# Nanobody variants against a Nitrospirota MpsC domain

The binder covered a surface formed by two helical stretches of the target and loops near its chain ends, a mix of small nonpolar side chains and polar or charged ones. The target was a Na+-translocating membrane potential-generating system MpsC domain-containing protein from Nitrospirota.

Target sequence: MSSGRTKGDMEAAMRTAVIKFEQEFMGRGPDDVKAFIVRDQVLIRLKGVLTPAERQLAKTADGIDMVKRLRQNLIAQGRDKLCEQISQITGVKATALFTDIDAQIGERVIVFALEKDLEALVR

Starting nanobody: DVQLVESGGGLVQPGGSLRLSCAASGFTSSNNEMGWFRQAPGKEREFIGSILGIVGFVFYAVSEKGRFTISRDNSKNTLYLQMNSLRPEDTAVYYCAASEGYVLYGDFDYWGQGTLVTVSS

In silico complex, binder last:
Amino acid sequence: MSSGRTKGDMEAAMRTAVIKFEQEFMGRGPDDVKAFIVRDQVLIRLKGVLTPAERQLAKTADGIDMVKRLRQNLIAQGRDKLCEQISQITGVKATALFTDIDAQIGERVIVFALEKDLEALVR
Amino acid sequence: DVQLVESGGGLVQPGGSLRLSCAASGFTSSNNEMGWFRQAPGKEREFIGSILGIVGFVFYAVSEKGRFTISRDNSKNTLYLQMNSLRPEDTAVYYCAASEGYVLYGDFDYWGQGTLVTVSS
Repeated sequence: MSSGRTKGDMEAAMRTAVIKFEQEFMGRGPDDVKAFIVRDQVLIRLKGVLTPAERQLAKTADGIDMVKRLRQNLIAQGRDKLCEQISQITGVKATALFTDIDAQIGERVIVFALEKDLEALVR
Repeated sequence: DVQLVESGGGLVQPGGSLRLSCAASGFTSSNNEMGWFRQAPGKEREFIGSILGIVGFVFYAVSEKGRFTISRDNSKNTLYLQMNSLRPEDTAVYYCAASEGYVLYGDFDYWGQGTLVTVSS
């Protein structure tokens, strides 16, 4: 294989891509990002994702709902770009993105579905 | 038409440094992966590393241990290879390579003609 990408290399590239996406689309980079390749899926876990304004809003039940709706709308607008970047990094098409955010603790999870078992390809 | 033109090769003493350049033209998008390969006399072409166009992450060959640094200037569509602490076994023709889109199944679509690096005392 001419590229020679390891699982660890790809996970590091995914962290970089997600940090850049968060800075561009959410206005703030997260405090921590972890990426895990698990068979035909990629799990991305983000911590410290809320802006100071969002953290202030999340002090009430109505504010939590507002932050969650805002974040879901923003990620939906960037869905195709993220999937394209994951596909570029892995060499395997990312076909779907699943995500949720907990506004109280400021954490998000993103799961990409891949066309093929990436773990089997990179061993 | 896509063209890749390497430059910066030459004769250098052991322990020296060289910076190779690869000027790319004819691509419809800057979202191309670009990479460096080398081929020593009588040996197979060897992957050195590659860089992603949008993300900017650099993949290095497993055997590569930090003497070489890959970078890219997207505004000039130019790929660089900084080689430090050169050794005689680094003597090879160095090739620039690029893909349209992402590198699927490990193959690059386009190749330059190469630039010769000779490391000799």

All structures and outcomes came from computational assessment of the interface, and none was measured experimentally. Numbering runs sequentially along each chain, without an antibody scheme. Each step altered the parent sequence, the best-ranked nanobody up to that point.

## Step 1: I54->L

I54->L in CDR2 ranked better and was carried forward. Isoleucine had rested against target Q85 alone. Leucine also reached E84 and Q88 and made a backbone hydrogen bond with Q88. Branching farther from the backbone probably suited this helix face.

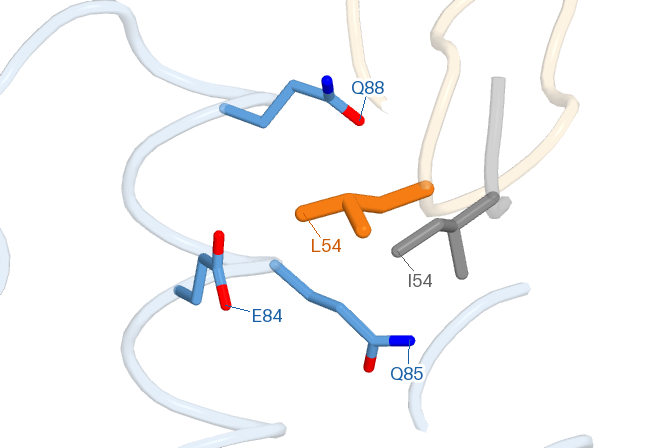
I54->L beside target E84, Q85 and Q88, with the old side chain gray, the new one orange and target residues blue. Each close-up shows one of several predicted models, with close polar atoms joined by dashes; some don't hold up in repeat predictions, and the text doesn't count them.

## Step 2: N31->Q/L52->N/L54->D/V55->W

The combination N31->Q/L52->N/L54->D/V55->W ranked far worse and was dropped. In the parent sequence, N31 of CDR1 made a backbone hydrogen bond with target Q88, while the three CDR2 residues covered target E84, Q85, Q88, I89 and A17. The variant could not be placed reliably. Making two leucines polar and enlarging the valine may have spoiled that packing, but no single cause was isolated.

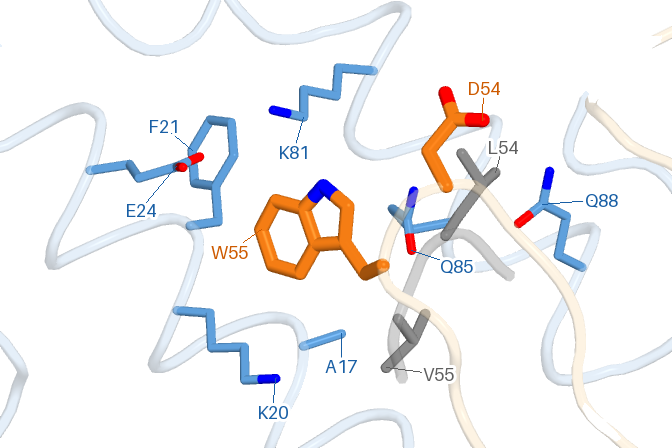
V55->W and L54->D with target A17, K20, F21, E24, K81, Q85 and Q88.

## Step 3: V103->D

V103->D in CDR3 ranked worse, so valine stayed. Valine had made a backbone hydrogen bond with target R5, whereas the variant had no dependable binding geometry. A nearby arginine did not ensure a useful salt bridge, perhaps because a carboxylate is costly to strip of water.

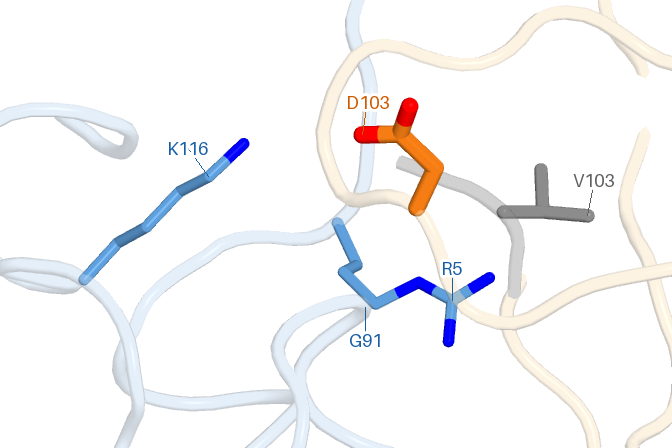
V103->D laid onto the earlier pose, near target R5, G91 and K116.

## Step 4: N31->T

The ranking was essentially unchanged by N31->T, and the parent sequence stood. Both residues made a backbone hydrogen bond with target Q88, which suggested that this CDR1 contact tolerated either small polar side chain.

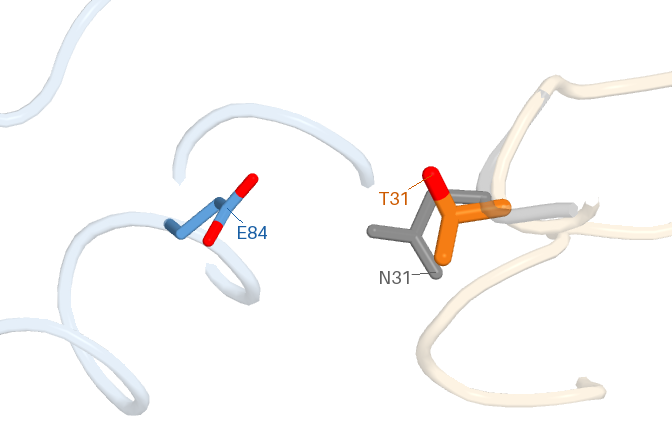
N31->T beside target E84.

## Step 5: F59->W

With F59->W in CDR2, the design ranked far worse and was set aside. Phenylalanine had lain against target R5, D9 and A13, and tryptophan left the binder's placement uncertain. The larger double ring probably exceeded the available space.

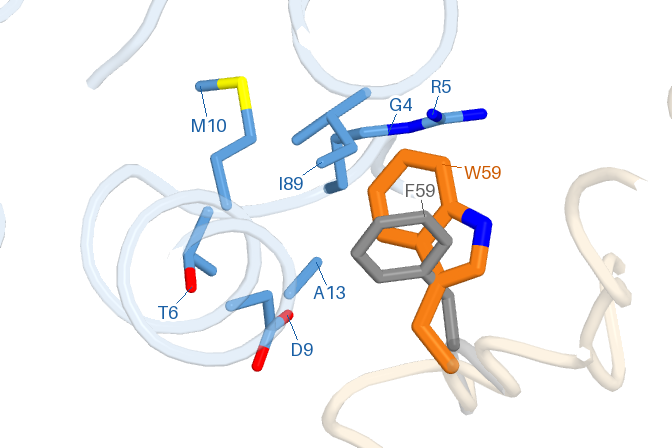
F59->W laid onto the earlier pose, among target G4, R5, T6, D9, M10, A13 and I89.

## Step 6: F57->Y

F57->Y ranked better and entered the parent sequence. This CDR2 ring kept its contacts with target A12 and A13 and extended to T16, although binder L54 stopped packing against target Q88. The hydroxyl plausibly added reach while preserving a flat ring over the alanines.

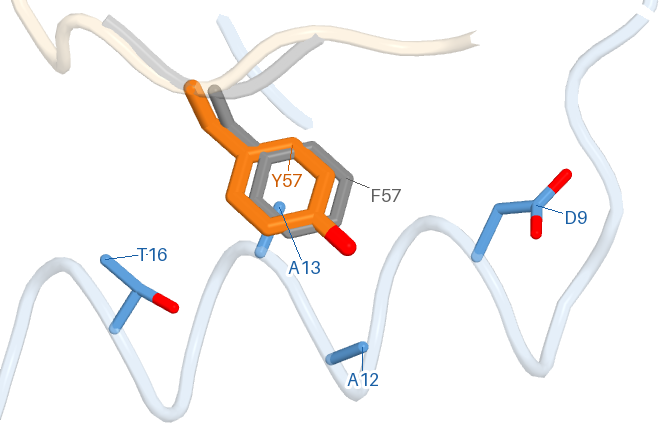
F57->Y with target D9, A12, A13 and T16.

## Step 7: G53->S

The CDR2 substitution G53->S ranked better and was kept. Glycine had only grazed target Q88, whereas serine hydrogen-bonded to it. Binder N31 switched from a backbone to a side-chain bond with Q88, and binder N32 gained a backbone bond to it. Framework F37 met target S2, while binder L54 and Y102 lost packing against target Q85 and Q88, respectively. The richer network around the glutamine, whose amide both donates and accepts hydrogen bonds, likely outweighed those losses.

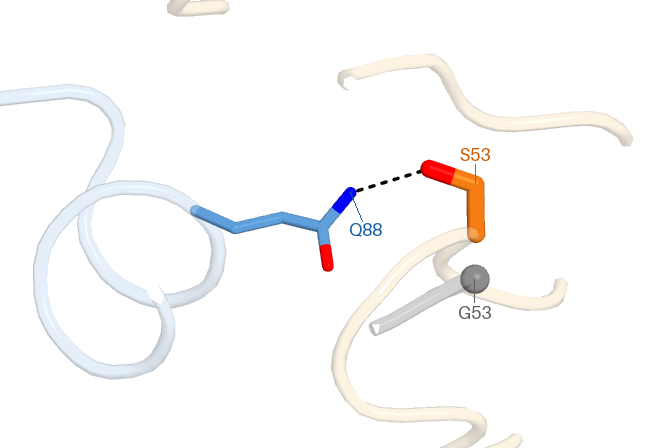
G53->S beside target Q88.

## Step 8: L52->P

L52->P in CDR2 ranked worse, leaving the parent sequence unchanged. Leucine had touched target Q88 and I89, but proline reached only Q88. Binder L54 gained a backbone bond with target Q85, while binder F37, S50 and V55 lost interactions with target S2, R5 and Q88, respectively. In this background, the shorter, rigid residue may have cost more contact than it supplied.

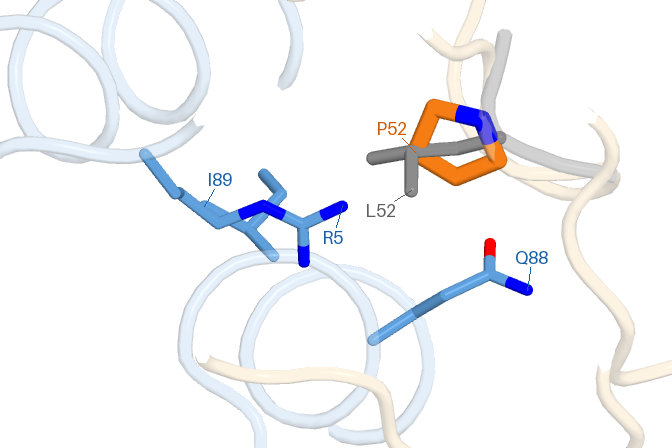
L52->P with target R5, Q88 and I89.

## Step 9: G56->D

A worse ranking followed G56->D in CDR2, and the variant was dropped. Glycine had no consistent target contact, and aspartate merely brushed target K20. Binder L54 gained a backbone bond with target Q85, but binder F37 and Y105 lost contacts with target S2, and binder S50 lost its bond to target R5. In this pose, the charge apparently earned little in return.

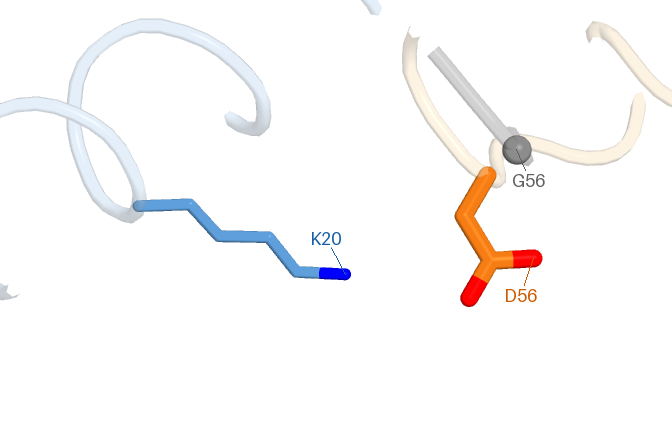
G56->D beside target K20.

## Step 10: N31->S/L52->P/G56->D/Y105->N

Together, N31->S/L52->P/G56->D/Y105->N ranked better and became the parent sequence. The pose shifted. Binder S31 hydrogen-bonded to target E84 as well as Q88, P52 retained only target Q88, and D56 formed a salt bridge with target K20. In CDR3, Y105 had engaged target S2, L121 and V122, whereas asparagine made a backbone bond with target S3.

Binder L54, F59 and Y102 gained interactions with target Q85, I89 and E84, respectively, while the losses at binder F37, S50 and V55 from step 8 recurred. Two substitutions that ranked worse alone thus belonged to a better combination, possibly because of the new pose. None of the four could be credited individually.

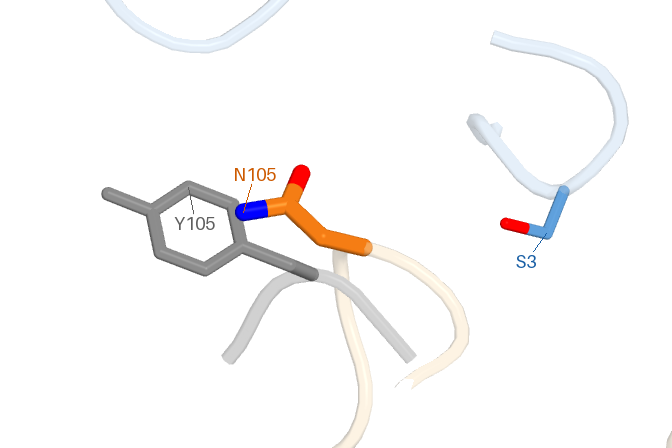
Y105->N near target S3, with the old binder laid onto the new pose.

## Step 11: Y102->H

Y102->H in CDR3 ranked worse, and tyrosine was retained. Tyrosine had spanned target E84, S87, Q88, G91 and K93 and hydrogen-bonded to E84. Histidine kept only S87 and G91, and binder N105 lost its bond to target S3. The smaller ring seemed too short to cover this patch.

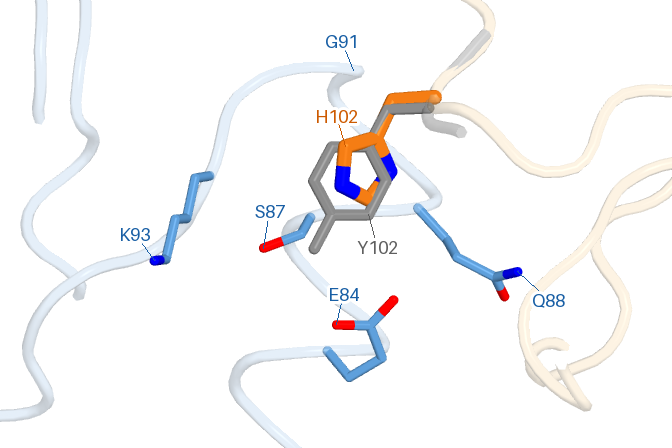
Y102->H with target E84, S87, Q88, G91 and K93.

## Step 12: N105->H

N105->H ranked about level with the parent sequence and was not adopted. A backbone bond with target S3 gave way to a hydrogen bond with the backbone of target L121, plausibly an even exchange for CDR3.

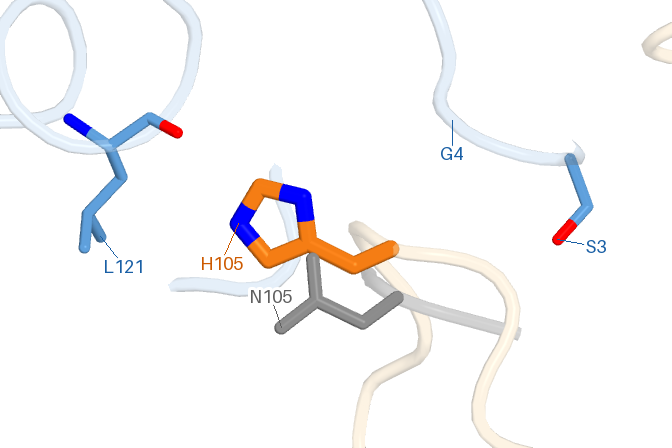
N105->H with target S3, G4 and L121.

## Step 13: S31->G/P52->L/S53->K/Y102->P

The variant carrying S31->G/P52->L/S53->K/Y102->P ranked far worse and was discarded. Binder positions 31, 53 and 102 lost their hydrogen bonds to the target's E84 and Q88 pair. Lysine found no stable partner, P102 touched only target Q88 and G91, and L52 met target I89 instead of Q88. Elsewhere, binder Y57 and V103 gained contacts, while L54, F59 and L104 lost some. Dismantling the polar network was a likely cause, though the individual effects were not separated.

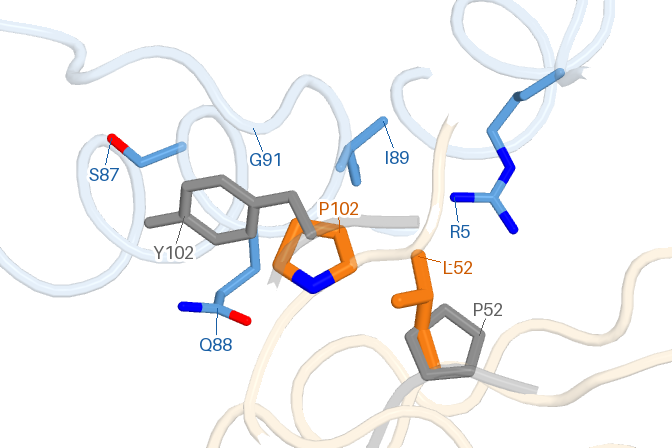
Y102->P and P52->L near target R5, S87, Q88, I89 and G91, with the old binder laid onto the new pose.

## Step 14: G106->P

Introducing G106->P into CDR3 made the ranking worse, so glycine remained. Proline pressed against target S3, which glycine had scarcely reached, but neighboring binder N105 lost its backbone bond to that serine. Proline may have restricted a loop that needed flexibility.

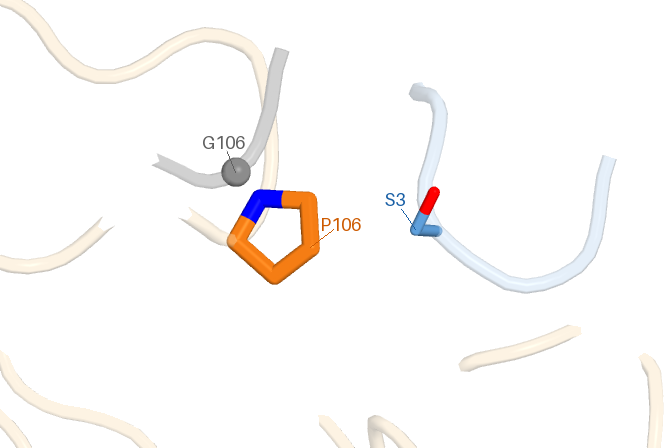
G106->P beside target S3.

## Step 15: E33->D/P52->T/L54->H/Y57->W

E33->D/P52->T/L54->H/Y57->W ranked far worse and was not kept. In the parent sequence, E33 of CDR1 formed a salt bridge with target R5, P52 and L54 sat against target Q88, and Y57 covered target D9, A12 and A13. No trustworthy complex emerged for the variant. Shortening the acid while reshaping contacts on both helices may have been too disruptive, but the contacts could not show which substitution mattered.

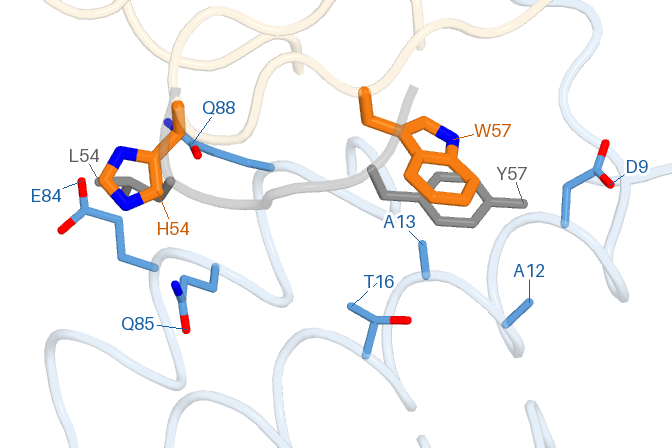
Y57->W and L54->H with target D9, A12, A13, T16, E84, Q85 and Q88.

## The resulting design

The best variant came from step 10 and carried N31->S/L52->P/G53->S/I54->L/G56->D/F57->Y/Y105->N. It ranked far better than the start, with a confidently predicted interface.

Final nanobody: DVQLVESGGGLVQPGGSLRLSCAASGFTSSSNEMGWFRQAPGKEREFIGSIPSLVDYVFYAVSEKGRFTISRDNSKNTLYLQMNSLRPEDTAVYYCAASEGYVLNGDFDYWGQGTLVTVSS

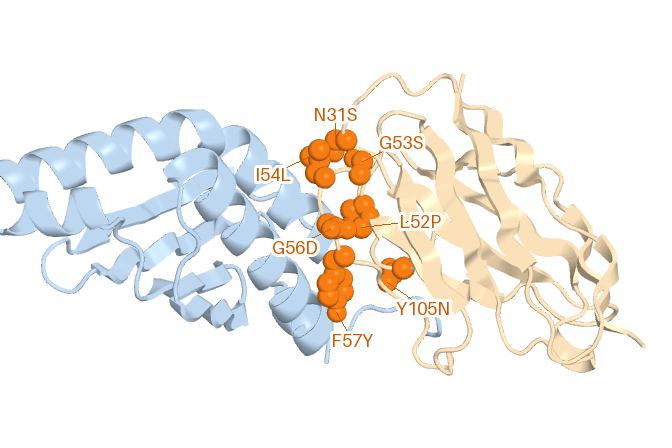
The whole final complex, with the target pale blue, the binder pale orange and side chains that differ from the start as orange spheres.

## What the predictions favored

Around target E84 and Q88, the predictions favored small hydrogen-bonding residues at binder positions 31 and 53, leucine at 54 and a far-reaching tyrosine at 102. Binder V55 supplied nonpolar contact with target Q85 and I89. The helix bearing target D9, A12 and A13 suited single aromatic rings, binder Y57 and F59. The binder's acids E33 and D56 paired with target R5 and K20, although D56, like P52, was favored only within the step 10 combination. Binder position 105 accepted asparagine or histidine.

In the binder, the predictions argued against tryptophan at 59, histidine at 102, aspartate at 103 and proline at 106. They also disfavored combined substitutions that replaced several CDR2 packing residues or removed the hydrogen bonds to target E84 and Q88.